An arginine stood at the edge of a hydrophobic patch on holo-[acyl-carrier-protein] synthase from Paenibacillaceae, offering a partner a positive charge, hydrogen-bond donors and a long aliphatic stem. This surface was the target of an 87-residue helical minibinder.

Target sequence: MIIGIGHDLVEIARIERILQGHTAEMFIRRILTEEEIALAPAGGKRLAEYAAGRFAVKEAVSKALGCGIGAAVRFIDIHVLPDRLGKPTCTLSARAWERLGLDPSATRIHVTITHERGFASAFAVAERR

Starting binder: MSRRERVGEGMLEMSLDELRDLYEMMFGREVTERDIRAAEEHVEEAKEWLRENNREVYEEVKGEEDLARVYLKRRLLEIAKEVDEEQ

The predicted pose of the binder on its target:
């Protein structure tokens, strides 16, 4: 059963501007988990594209879950890591599963990320088995 | 320079629109007039918090009449502090 769907579109240049300013490290640590930071490009345009993709998909996931980013689900509660083939996979922290009242063994979150023409676009589908 | 000091310095030059945009990016939603009105009763506590956590920002806002600017700077510095403490 589909719980919800979500989409988000973010201009990579917005992220680039943040990353060039004094709030860059705060933004990165707010949006990305330690594991996601460890996988991130070192800097520059590649980092901005990576961060924009993660931002877009986490927004899309929060919309698919019906809560938005907030007290129940923070950006760092949404984990987006590649599988062996490089495909993005998504799960939530234990905290977020509890606050949403969802069973992690019965709930699947599917995501896709595309970068096109200066934007990161992401879709998310949340389903309960 | 600490992350809070760096963030505070960056915010001194930001317009209200830029602060609102950064807030949206950090919180995943826009700040609303309801948020600002709800914070009005606690504006002096917010300024005192700023004095304790970033004096440069406090000096800028201590006479500030635009509650949105006080609120946004307080909330964004809270994020910086939370990030520092999570390390």

Binding was never measured; all structures and outcomes here came from a predictive model.

The arginine was target R30, and the patch included target I15, I18, M26, F27 and F55. The binder covered it with L22, M25 and M26 of helix 2, flanked by helices 1 and 5. Each mutant carried one or more swaps in the binder and was compared with the reference, the best design up to that point.

M26→Q + R29→Q was predicted to weaken binding greatly. Binder M26 had rested against target M26, F27 and R30, with a backbone hydrogen bond to R30, whereas binder R29, in a loop, had no lasting contact. The mutant could not be placed reliably on the target. A polar amide in the hydrophobic patch was the likelier cause, although the swaps were not separated.

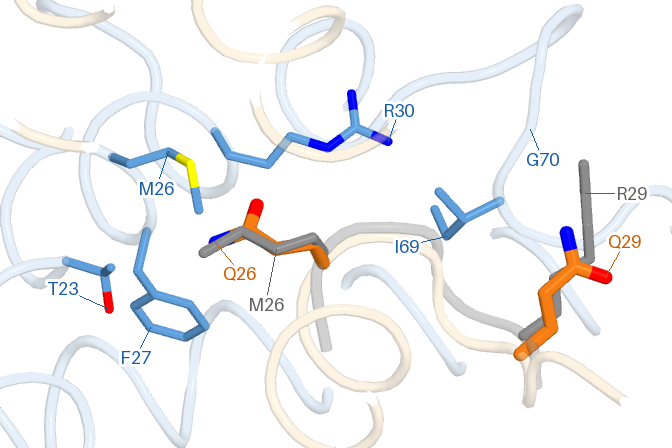
Binder M26→Q + R29→Q, with old side chains in gray, new ones in orange and target residues, including M26, F27 and R30, in blue. Each close-up shows one of several predicted models, with close polar atoms joined by dashes; a bond that most other predictions lack is treated as absent in the text.

M25→I left predicted binding about the same, and the reference stood. The helix 2 methionine had reached target R14, I15, I18, F27 and F55, and isoleucine kept all but I15. A shorter, branched hydrophobic side chain apparently covered this surface adequately.

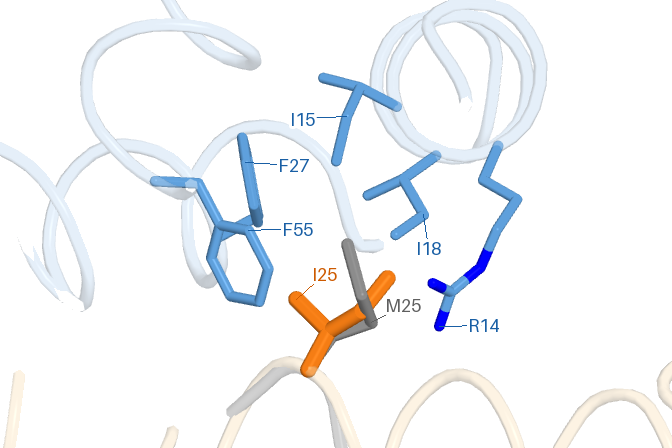
Binder M25→I with target R14, I15, I18, F27 and F55.

D21→P + A80→L was computed to be strongly unfavorable. Binder D21 in helix 2 had formed a salt bridge with target R14, and A80 in helix 5 had just grazed target M26. No dependable complex emerged. Proline removed the charge and could have distorted the helix, while leucine added bulk; either might have been responsible.

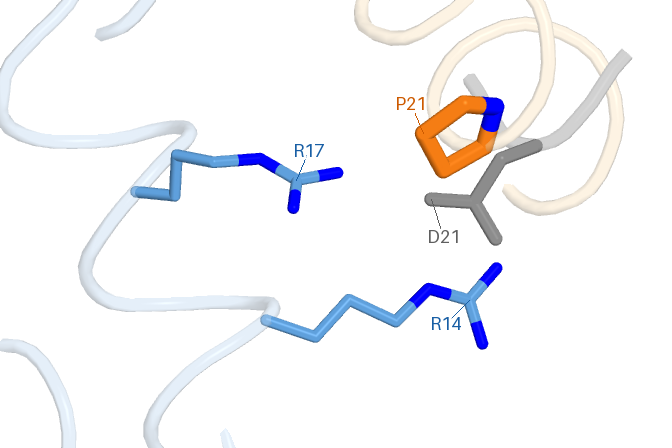
Binder D21→P with target R14 and R17.

With M26→W + Q87→Y, the design was far less likely to bind, by the model. The swaps replaced the binder's central methionine and its terminal glutamine, which had lain against target R29, and the binding geometry became uncertain. Tryptophan, although hydrophobic, may have been too broad and rigid for the methionine's space, but the tyrosine could not be excluded.

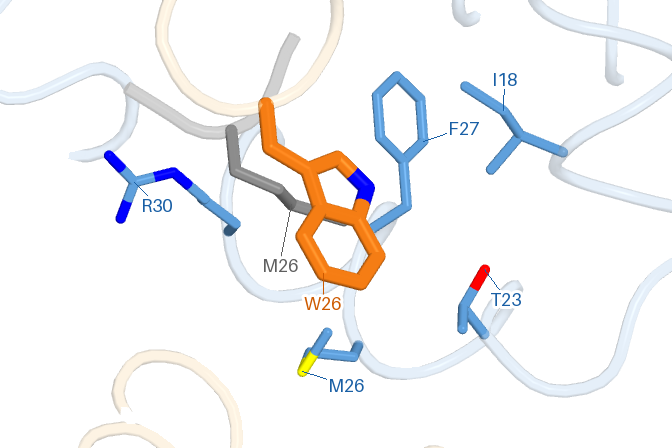
Binder M26→W with target I18, T23, M26, F27 and R30.

E9→S + L22→P was predicted to weaken binding. Binder E9 in helix 1 had contacted target H22, and L22 had nestled against target I18 and T23. The model found no convincing arrangement for the mutant. Proline, which lacks the amide hydrogen that a helix uses, was a plausible culprit, though shortening E9 may also have mattered.

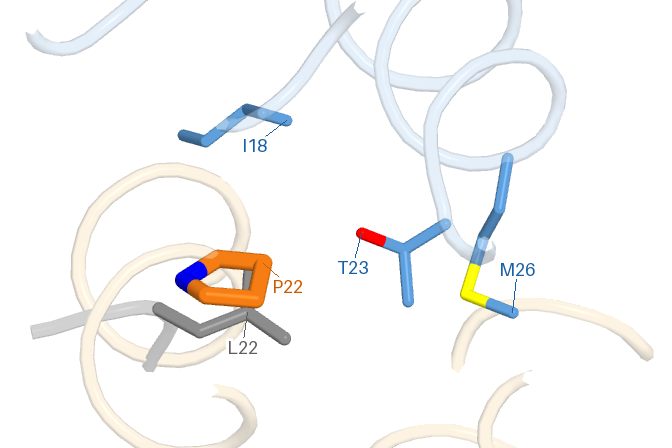
Binder L22→P with target I18, T23 and M26.

For I79→S + Q87→E, the computed effect was highly unfavorable. Binder I79 in helix 5 had covered target M26 and R30, and Q87 had met target R29. The mutant's placement was unresolved. Small, polar serine probably gave up hydrophobic contact, and any attraction between the new glutamate and target R29 did not rescue the pair.

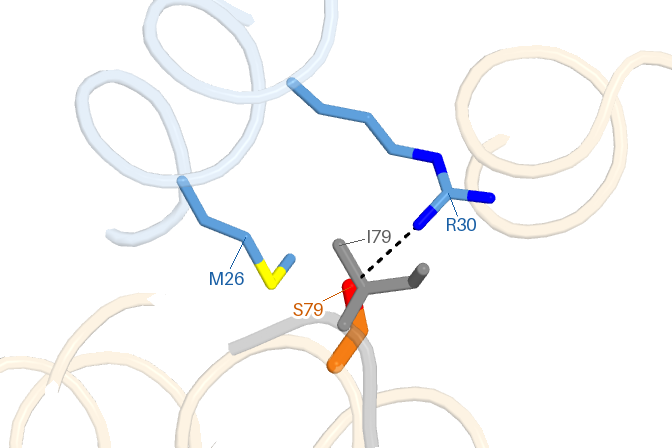
Binder I79→S with target M26 and R30.

L22→F alone made the design much less likely to bind, by the model. Leucine had fitted against target I18 and T23; with phenylalanine, no trustworthy complex was obtained. Since both side chains are hydrophobic, the position appeared to depend on size and shape as well.

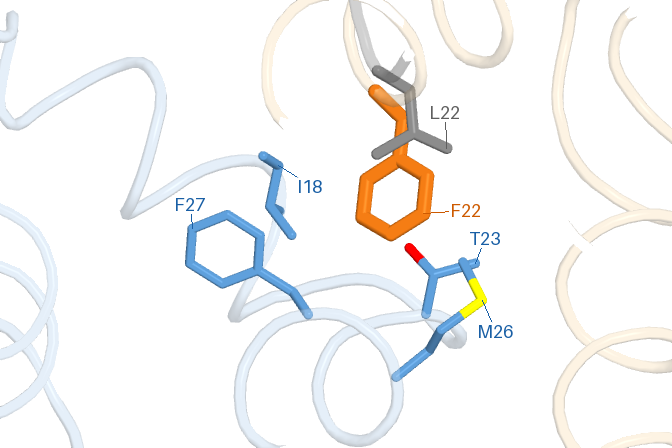
Binder L22→F with target I18, T23, M26 and F27.

M26→Y + A80→D was predicted to weaken binding sharply. Both original side chains had adjoined target M26, and the mutant had no well-defined position. A rigid phenol and a carboxylate could each have suited those nonpolar surroundings poorly. Glutamine, tryptophan and tyrosine at binder position 26 had now all accompanied large losses, suggesting a need for a flexible hydrophobic chain, but each had come with a second swap.

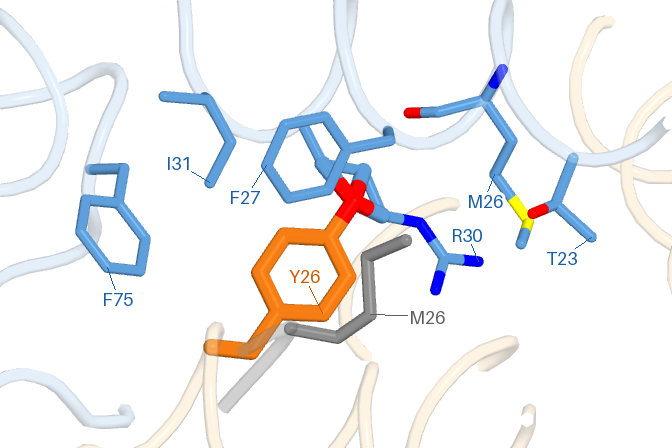
Binder M26→Y with target residues including M26, F27, R30 and F75.

The pair D21→G + A80→K was computed to be very unfavorable. Glycine could not keep the salt bridge to target R14 and tends to loosen helices, while lysine put a long, charged chain where alanine had skimmed target M26. The modelled complex was too uncertain to apportion blame.

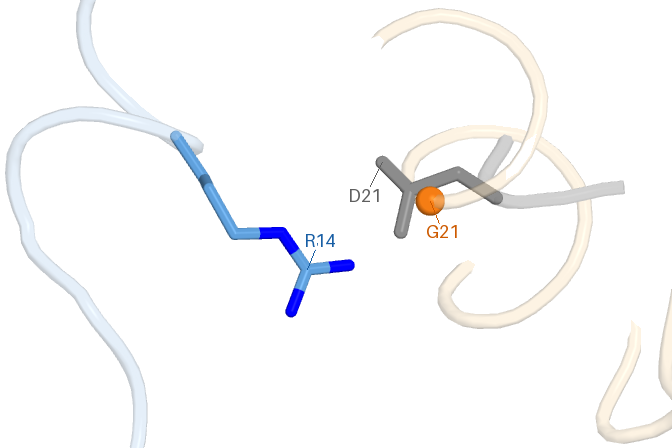
Binder D21→G with target R14.

R6→K was computed to be essentially neutral and was not kept. The helix 1 arginine had leaned on target H22, which lysine only brushed. The positive charge was conserved, and close contact with the histidine seemed to matter little.

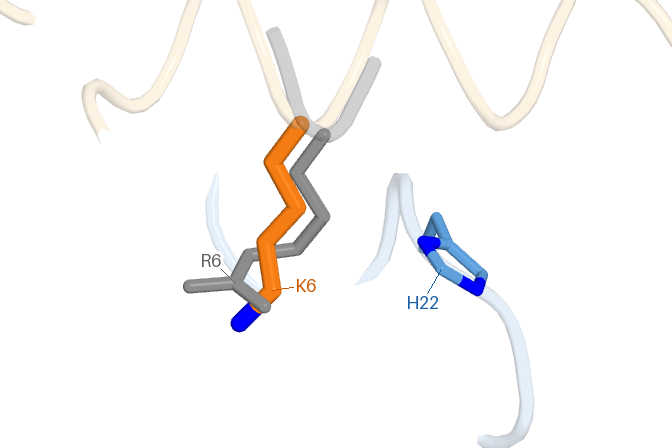
Binder R6→K with target H22.

The mutant R6→K + A80→V was less likely to bind, by the model. Its contacts near target H22 and M26 could not be assigned with confidence. Because the lysine alone had made little difference, suspicion fell on valine, whose branched side chain is bulkier than alanine's and less suited to a helix.

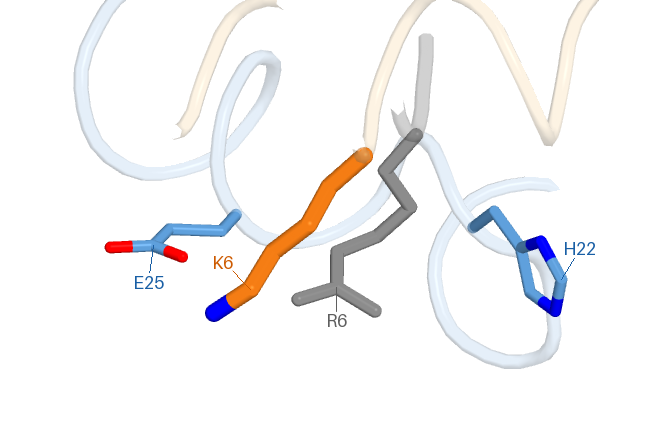
Binder R6→K with target H22 and E25.

F27→E was predicted to strengthen binding, and this mutant became the reference. The helix 2 phenylalanine had made only glancing contact with target R30 and I69. Glutamate formed a salt bridge with R30, which already paired with binder E82, and binder V83 gained contact with the same arginine. The benefit probably came from exchanging an underused aromatic ring for a complementary charge.

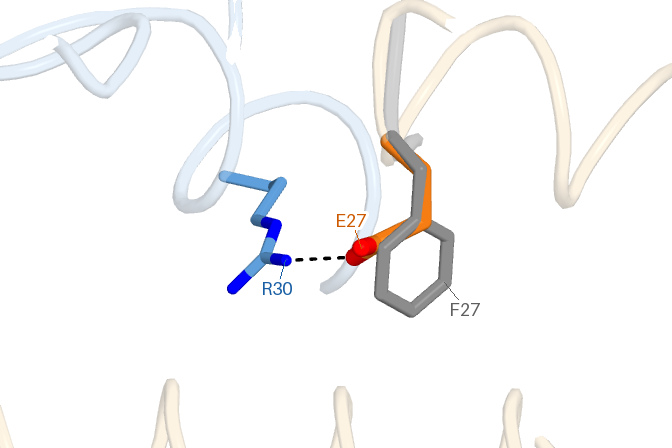
Binder F27→E with target R30.

On that background, V83→L was computed to be favorable and was carried forward too. Valine in helix 5 had touched target R29 and R30, whereas leucine lay against target M26 and R29. Binder R3 meanwhile lost its contact with target M26. Leucine's longer reach may have covered that methionine better, and its greater preference for helices may have helped.

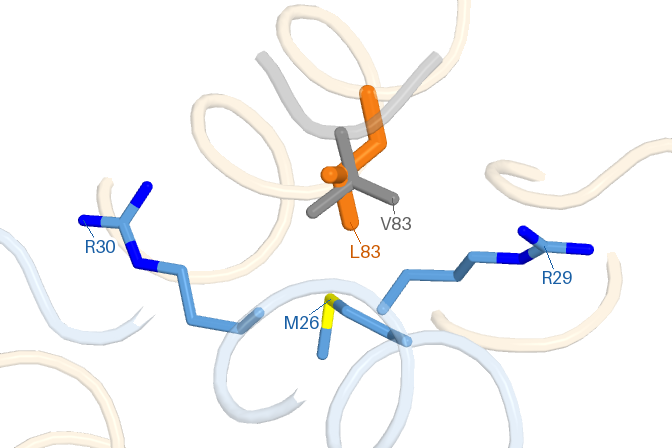
Binder V83→L with target M26, R29 and R30.

A80→I left the design far less likely to bind, by the model, and alanine was retained. Isoleucine made fuller contact with target M26, and binder L83 gained a backbone hydrogen bond to target R29 and a contact with R30. These added contacts did not explain the loss. Still, every mutant with a larger residue at position 80 had fared worse, consistent with a need for a small side chain to seat helix 5.

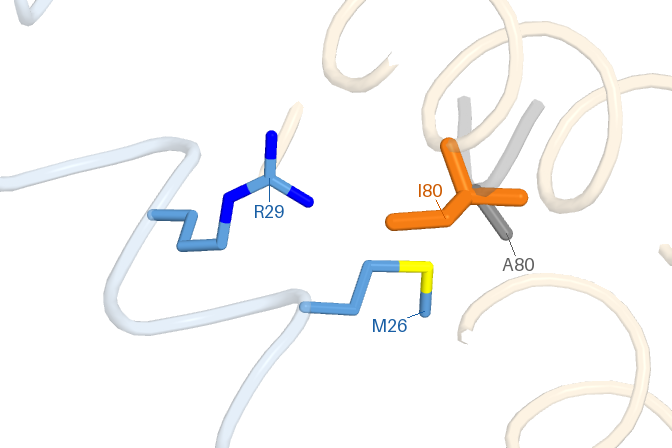
Binder A80→I with target M26 and R29.

Together, M11→L + D66→N were predicted to strengthen binding, and both entered the reference. Binder M11 in helix 1 had made no persistent contact, and leucine came just within reach of target T23. Loop position 66 had no steady contact as either aspartate or asparagine. So small a change at the interface offered little explanation, and neither swap could be credited alone.

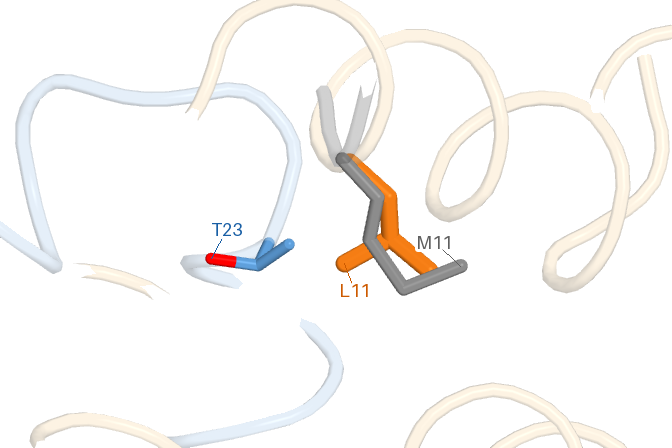
Binder M11→L with target T23.

R6→Y was computed to be unfavorable, leaving the reference unchanged. In this background, binder R6 had formed a salt bridge with target E25; tyrosine lost it and settled against target H22. The ring contact apparently did not make up for the positive charge, which the tolerated lysine had preserved.

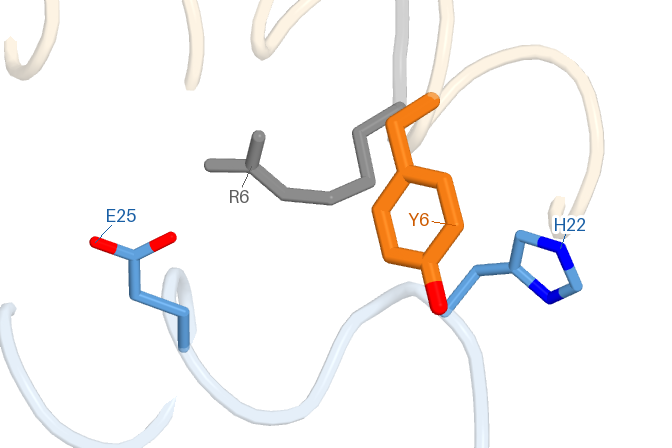
Binder R6→Y with target H22 and E25.

The best design overall thus carried M11→L + F27→E + D66→N + V83→L. By the model, it was far more likely to bind than the starting binder, and its interface was predicted with confidence.

Final binder: MSRRERVGEGLLEMSLDELRDLYEMMEGREVTERDIRAAEEHVEEAKEWLRENNREVYEEVKGEENLARVYLKRRLLEIAKELDEEQ

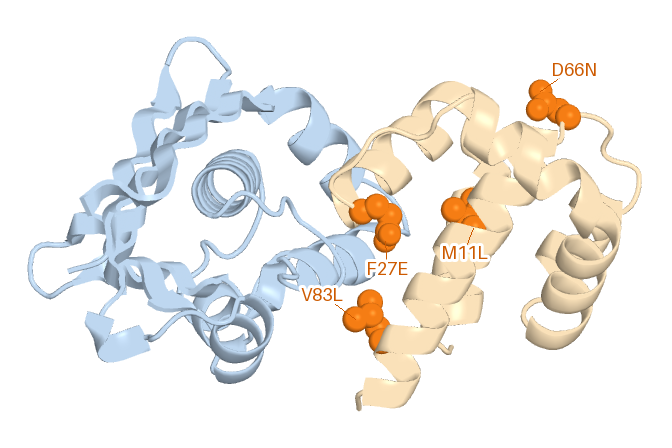
The whole final complex, with the target in pale blue, the binder in pale orange and side chains that differ from the start as orange spheres.

The predictions favored a closely fitted hydrophobic center on this target. Binder L22 met target I18 and T23, M25 reached target F27 and F55, and binder M26, I79 and L83 gathered around target M26. Position 25 accepted methionine or isoleucine, and position 83 did better with leucine than with valine. Around this center, the favored design matched the target's charges: binder D21 faced R14, E27 and E82 shared R30, and R3 and R6 paired with E25.

The predictions argued against phenylalanine at binder position 22, tyrosine at 6 and anything larger than alanine at 80. Less directly, through paired swaps, they discouraged proline or glycine in helix 2, polar or aromatic replacements at 26, and serine at 79. They favored aliphatic side chains of the proper size over the patch, with carboxylates from both helix 2 and helix 5 converging on target R30.